A phenylalanine on a strand of the target sits at the heart of this binding site, surrounded by side chains from the binder. The target is a dioxygenase ferredoxin protein from Nitrososphaerota, and the binder is a nanobody of 118 residues.

Target sequence: MVAWSRVCMVDDVPEGGVAGFGDLLVSRIGGEVRVTARKCTHADADLSCGFAGPDGVRCPLHLSVFDTRDGRPLNPPATEPLRTYNVKIDGGGVYVEQ

Starting nanobody: QVQLQESGGGLVQAGGSLRLSCAASGSFSIILLMGWYRQAPGKEREFVAAISVGGNTGYADSVKGRFTISRDNAKNTVYLQMNSLKPEDTAVYYCAVSFLGYGSAAYWGQGTQVTVSS

The two are predicted to dock like this:
Amino acid sequence: MVAWSRVCMVDDVPEGGVAGFGDLLVSRIGGEVRVTARKCTHADADLSCGFAGPDGVRCPLHLSVFDTRDGRPLNPPATEPLRTYNVKIDGGGVYVEQ
Amino acid sequence: QVQLQESGGGLVQAGGSLRLSCAASGSFSIILLMGWYRQAPGKEREFVAAISVGGNTGYADSVKGRFTISRDNAKNTVYLQMNSLKPEDTAVYYCAVSFLGYGSAAYWGQGTQVTVSS
């Protein structure tokens, strides 16, 4: 049996932006809500403190950009993808499959 | 409680130079990332350059070798030295910053117009 955990409300995340909730990063880019790991895979920087844009989230420490749809780094120094999560939206809430 | 003040924009001929500044003021923690985005009419806002608190820099491919980003941590100010300007650099340039321990998106300035005539 799959468990769904509520992470936040959609409105807790600015459109075109990101926000951190525990160990998770929630993004609202291009009208899509995505959830990934919050820590950059290169040096564990907090991606909620990065810059969001159409290409993804830019890490604040060494500036790798991660595509929030699949977690892939688009440029070095990061080489490993972020963990991604299955998401559903229910009643304005953002849920992740654990 | 954060205000970002850009300055240094204006009109310049192609091949010329401008230096943009953005000072952060107000009540905030450590500034982790400072940077610049730009938006031309009818286009999406695009990344230009960023600099981390540790001094790491990143540039859009279209500006590499022409633009240099720097920061003065004592003044909470980021600079963009723009050399060899081209008409396609014409845009409103926006300062952006993010802070240690804040779990949300960057703060943005009001923008400064840069116009490069041919």

The structures and binding changes described here are computer predictions, not measurements. Residues are numbered sequentially along each chain, not by an antibody scheme.

That phenylalanine is the target's F51, and at the start it meets the binder's L33, Y37, A50, A96 and A106. Among the binder's recognition loops, CDR1 lies against target C49, P60 and L63, CDR2 hydrogen-bonds to the backbone of target L61, and CDR3 to the backbone of target V18, G20 and C49. Every mutation is in the binder, and each mutant is made from and compared with the parent, the best design up to that point.

Q: How does the L32I mutant fare against the target compared with the parent?

A: It is predicted to fare about equally, so the parent stays. In CDR1, L32 rests against target C49, whereas I32 leans on target P60. Binder A105 also picks up target P14. These similarly sized hydrophobic side chains seem to trade one contact for another of similar worth.

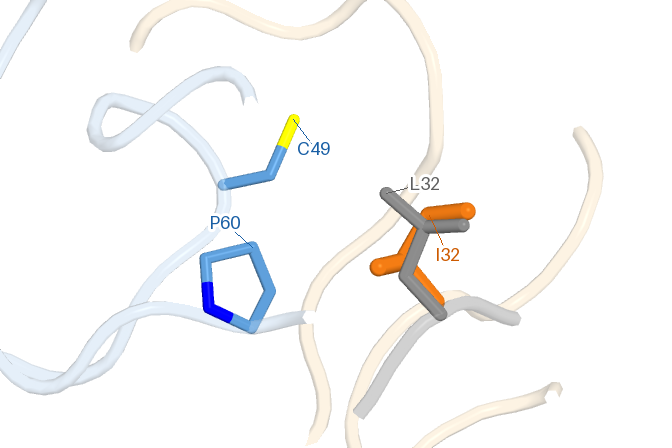
L32I beside target C49 and P60, with the old side chain gray, the new one orange and the target's residues blue. In every panel, a dashed line is a polar contact in that particular model; the discussion ignores those that don't recur across predictions.

Q: Do A96W and F99T push affinity up or down?

A: Far down, by prediction. In the parent's CDR3, A96 sits against target F51 and F99 only grazes target C49. The mutant cannot be placed reliably on the target. Tryptophan may be too large for the space beside F51, though its effect cannot be separated from that of F99T.

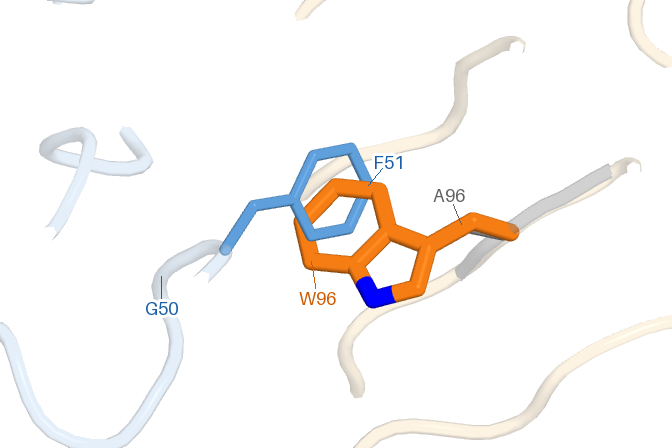
A96W, laid onto the parent's pose, with target G50 and F51.

Q: What happens to binding in the G58M mutant?

A: It is expected to fall steeply. Binder G58, in CDR2, lies just within reach of target L63, and with methionine there no dependable bound arrangement emerges. Since this is the only mutation, a long, nonpolar side chain appears ill suited to the spot.

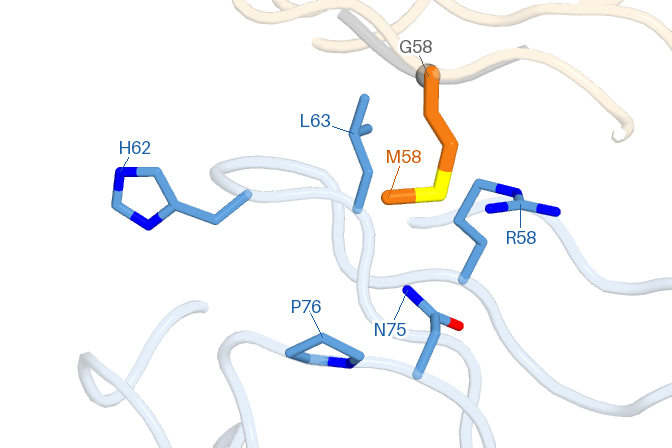
G58M with target R58, H62, L63, N75 and P76.

Q: Is L32F with A106V a neutral change for binding?

A: No, it is predicted to be detrimental. F32 keeps target C49 and adds P60, while V106 in CDR3 meets target F51 as alanine did. However, binder L33 loses target L63, and binder S98 no longer presses against C49. The added bulk of either mutation may displace these neighbours.

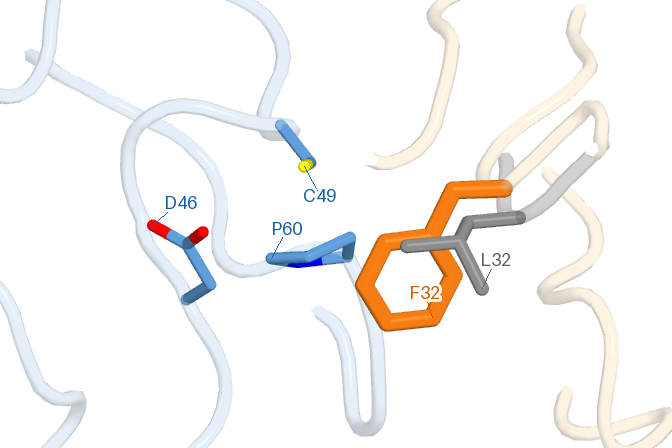
L32F with target D46, C49 and P60.

Q: After G35W and Y102I, does binding go down?

A: Yes, computed binding drops sharply. G35 in CDR1 just brushes target F51, and Y102 in CDR3 has no lasting target contact. The mutant finds no convincing position on the target. Crowding of F51 by the large tryptophan ring is a plausible cause, although Y102I may contribute.

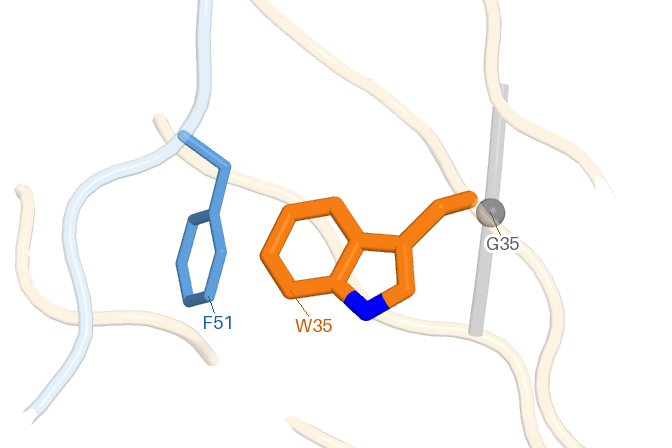
G35W beside target F51.

Q: How does A106P compare with the parent?

A: It is predicted to fare better, and it becomes the parent. Proline keeps alanine's contact with target F51, and the gains appear elsewhere. Binder Y37 hydrogen-bonds to the backbone of target A52, binder S104 meets target A19, and binder A105 forms a backbone hydrogen bond with target S48. Proline restricts backbone rotation, so it may hold CDR3 in a shape that fits this surface.

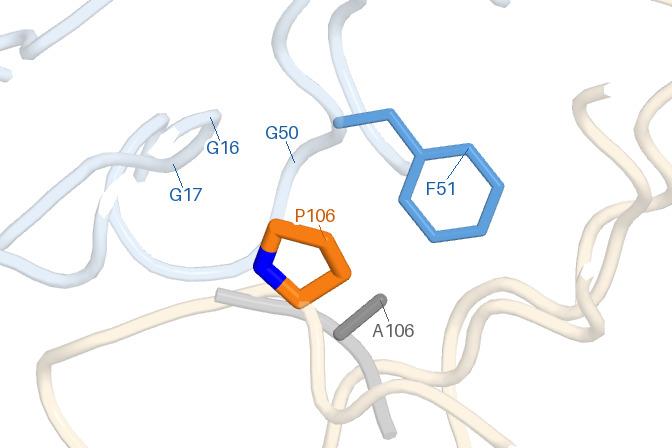
A106P with target G16, G17, G50 and F51.

Q: Which way, if either, do N56D and A105G move affinity?

A: Up, in the prediction, and both are carried forward. In CDR2, N56 hydrogen-bonds to the backbone of target L61, while D56 merely skims target L61, H62 and L63. In CDR3, G105 keeps the backbone bond to target V18 but gives up alanine's bond to S48 and contact with C49. Binder L32 gains target P60, and binder Y37 loses its bond to target A52. These changes, mostly losses, do not explain the improvement.

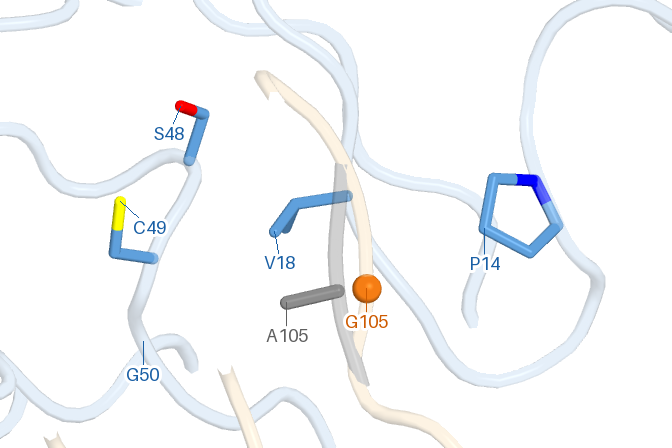
A105G with target P14, V18, S48, C49 and G50.

Q: What happens to binding with A50I, S98L and G105Y?

A: It is predicted to fall a long way, and the mutant has no trustworthy placement. In the parent, A50 in CDR2 touches target F51, S98 in CDR3 hydrogen-bonds to the backbone of target C49, and G105 pairs with the backbone of target V18. Each small residue becomes bulkier, and leucine lacks serine's hydroxyl, so crowding or a lost hydrogen bond could be responsible.

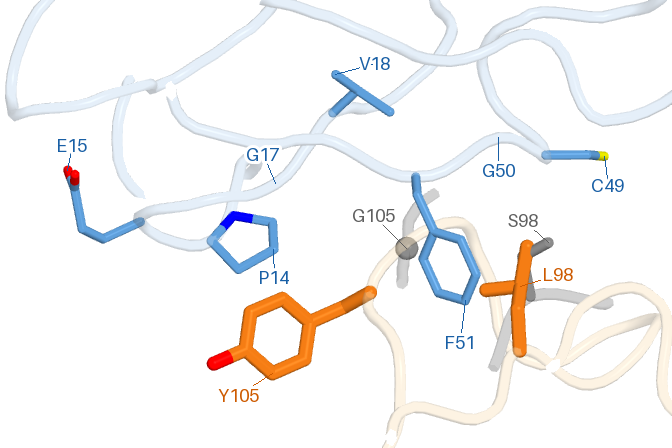
S98L and G105Y with target P14, V18, C49, G50 and F51.

Q: Are G103T and S104W neutral as far as binding goes?

A: No, they are computed to be strongly detrimental. In CDR3, T103 retains glycine's backbone hydrogen bond with target G20, and W104 keeps serine's contact with target A19 while adding P14. The contacts do not account for the loss, a reminder that touching more of the target need not help.

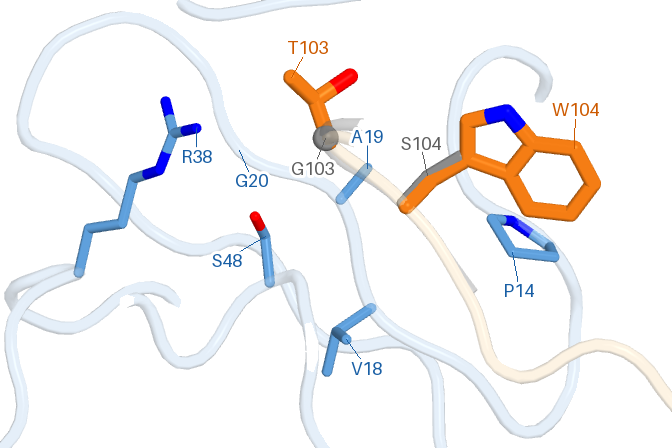
G103T and S104W with target P14, V18, A19, G20, R38 and S48.

Q: Does binding go down after G35L, T57I and G58D?

A: No, predicted binding goes up instead, and this mutant becomes the parent. L35 settles against target F51, which glycine hardly reached. Binder D58 forms a salt bridge with target R58 and lies against target L63, while I57, like threonine, only grazes L63. Binder L33 and A50 gain target R58, and binder Y37 takes over target P54 from binder E44. Binder L32 loses target C49, and L33 loses target L63.

Charge pairing may explain why aspartate is accepted where methionine was not, and leucine offers the phenylalanine ring a hydrophobic partner. Because the mutations arrive together, none can take sole credit.

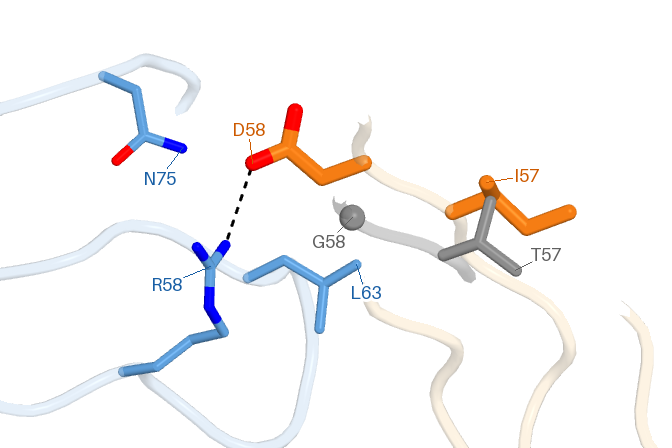
G58D and T57I with target R58, L63 and N75.

Q: How does the mutant with L35G, S52T and Y102R fare against the target?

A: About as well as the parent, by prediction, and it is not adopted. G35 largely lets go of target F51. T52 in CDR2 firms up serine's faint contact with target L63, and R102 loses tyrosine's light touch on target S48 and C49. Binder L33 and A50 release target R58, while binder L32 regains target C49 and binder G103 bonds to the backbone of target G20. Leucine at 35 thus looks dispensable, unless the other mutations compensate.

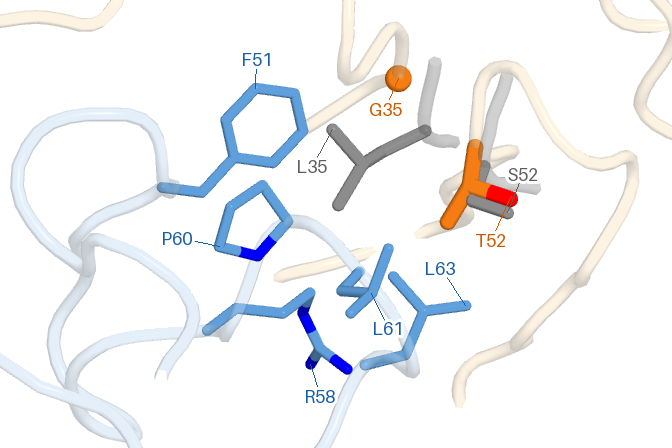
S52T and L35G with target F51, R58, P60, L61 and L63.

Q: Do A50G, L100M and G103N raise or lower affinity?

A: Neither, the prediction suggests, so the parent stands. Binder G50 gives up alanine's contact with target R58. In CDR3, M100 stays as marginal to target C49 as leucine was, and N103 reaches target A19, where glycine only skimmed V18 and S48. Binder L33 replaces D56 against target L63, and binder S98 slips off target F51. Gains and losses may cancel.

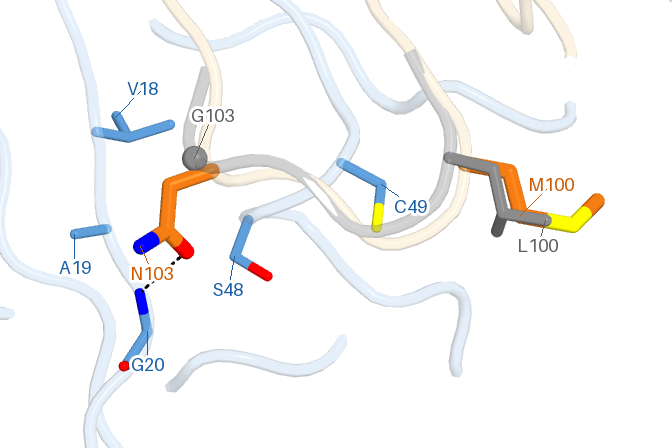
G103N and L100M with target V18, A19, G20, S48 and C49.

Q: What becomes of binding with L35R, S98I and G103R?

A: It is expected to weaken greatly, with no clear bound arrangement. The parent's L35 and S98 both lie against target F51, and S98 also bonds to the backbone of target C49, whereas G103 is peripheral. A charge beside the phenylalanine and the removal of serine's hydroxyl are both plausible costs, though neither is tested alone.

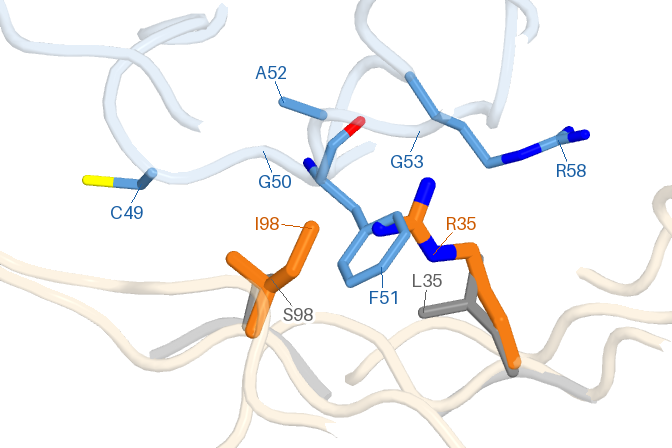
S98I and L35R, laid onto the parent's pose, with target C49, G50, F51 and R58.

Q: Is the combination of A50I and P106L neutral?

A: No, it is highly detrimental to modelled binding. The parent's A50 now rests on target R58 and its P106 on target G16, but the mutant cannot be positioned with any certainty. Isoleucine may overfill the space at 50, and leucine may relax a CDR3 shape that proline maintains.

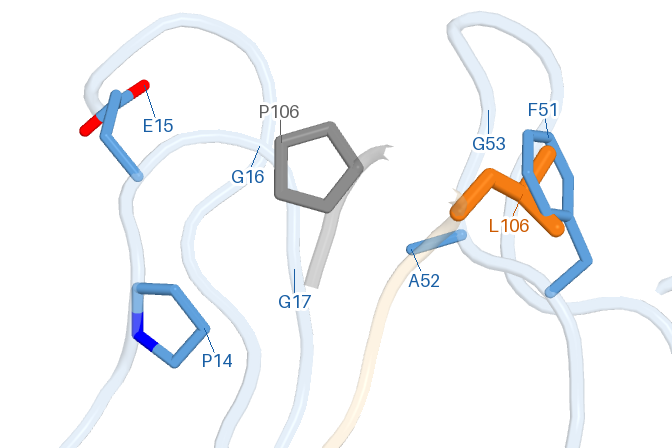
P106L, laid onto the parent's pose, with target P14, E15, G16, G17 and F51.

Q: After D56I, does binding decline?

A: No, it is predicted to stay level, and aspartate is kept. D56 lies against target L63, and I56 touches both H62 and L63, while binder P106 gains target P14. With a hydrophobic residue serving about as well, the negative charge at 56 seems unnecessary.

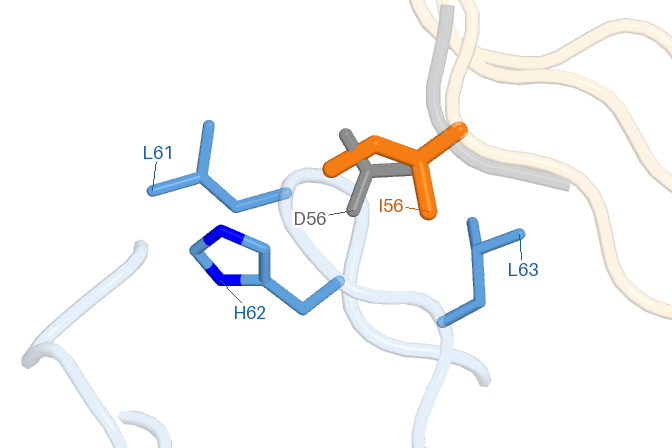
D56I with target L61, H62 and L63.

Q: How does A50P fare relative to the parent?

A: It is predicted to fare worse. P50 keeps alanine's contact with target R58 and adds L63, and binder L32 regains target C49. However, the binder's framework residue F47 loses its hold on target R58. Proline lacks a backbone amide hydrogen and may distort the local structure enough to disturb that contact.

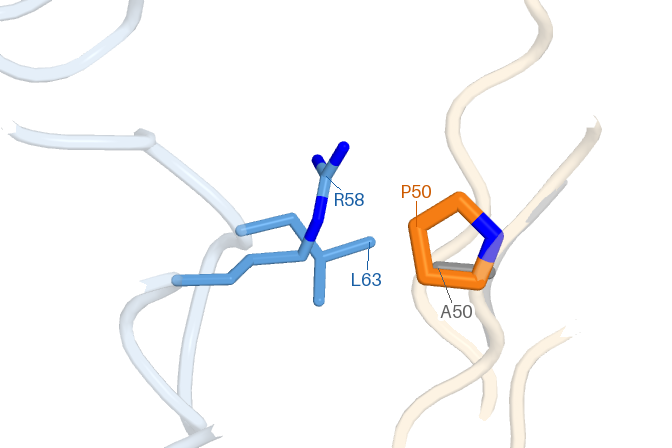
A50P with target R58 and L63.

Q: Do Y102S and S104R push affinity one way or the other?

A: In neither direction, it seems from the prediction, and the parent is retained. Y102 skims target S48 and C49, and S102 only S48. Position 104 exchanges a glancing contact with target V18 for one with P14, and binder S98 comes away from target F51. Both mutations sit at the rim of the interface, which probably explains the tolerance.

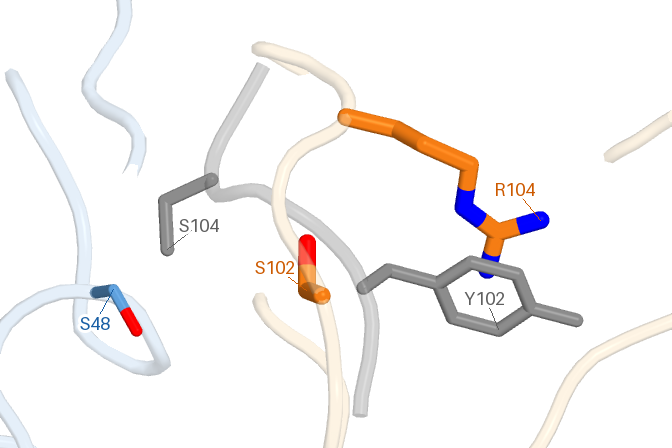
S104R and Y102S near target S48, with the parent laid onto the mutant's pose.

Q: What happens to binding with L35Y, S52F and I57M?

A: Computed binding falls steeply, and the mutant has no reliable fit to the target. The parent's L35 adjoins target F51, S52 lightly touches target P60, L61 and L63, and I57 grazes L63. Aromatic rings at 35 and 52 may need more room than the site offers, but the individual effects are unresolved.

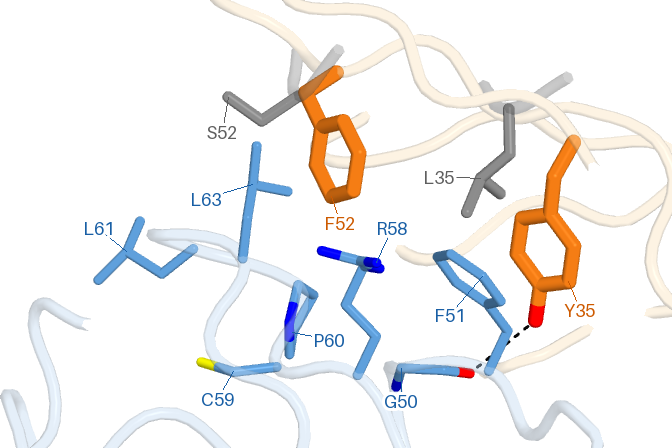
S52F and L35Y with target F51, R58, P60, L61 and L63.

The best design overall carries G35L, N56D, T57I, G58D, A105G and A106P. It is predicted to bind far better than the starting nanobody, and its interface is modelled with confidence.

Final nanobody: QVQLQESGGGLVQAGGSLRLSCAASGSFSIILLMLWYRQAPGKEREFVAAISVGGDIDYADSVKGRFTISRDNAKNTVYLQMNSLKPEDTAVYYCAVSFLGYGSGPYWGQGTQVTVSS

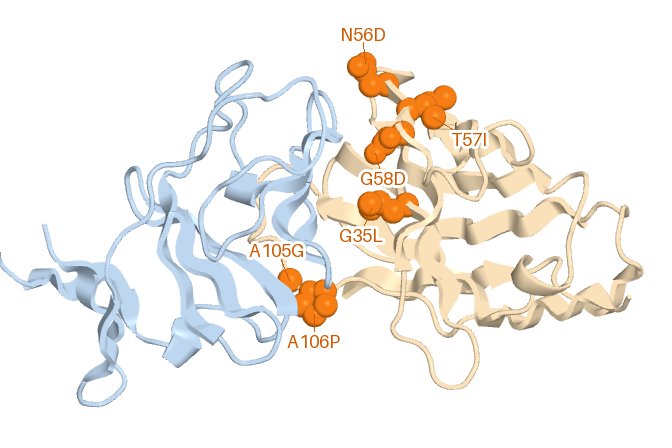
The whole final complex, with the target pale blue, the binder pale orange and the side chains that differ from the start as orange spheres.

The predictions favor a binder that encloses target F51 without crowding it. Binder L35, Y37, A96, S98 and W108 form that enclosure, with S98 also hydrogen-bonding to the backbone of target C49 and Y37 to target D55. Nearby, binder L32 and L33 supply aliphatic contacts to target P60. Target R58 is met by an aspartate at binder 58, flanked by binder L33, F47 and A50. Proline at binder 106, which ends up against target G16, is the only mutation predicted to help when made alone.

The predictions also favor leucine or glycine at binder 35, alanine or glycine at 50, and keeping the small A96 and S98. There is more freedom at 56, which accepts aspartate or isoleucine, and apparently at 100 and 102 on the rim. The clearest things to avoid are methionine at 58 and proline at 50, each unfavorable by itself. Aromatic or charged residues at 35, isoleucine at 50, tryptophan at 96, larger hydrophobic residues at 98, and G103T with S104W all accompany large predicted losses, although that evidence comes only from combined mutations.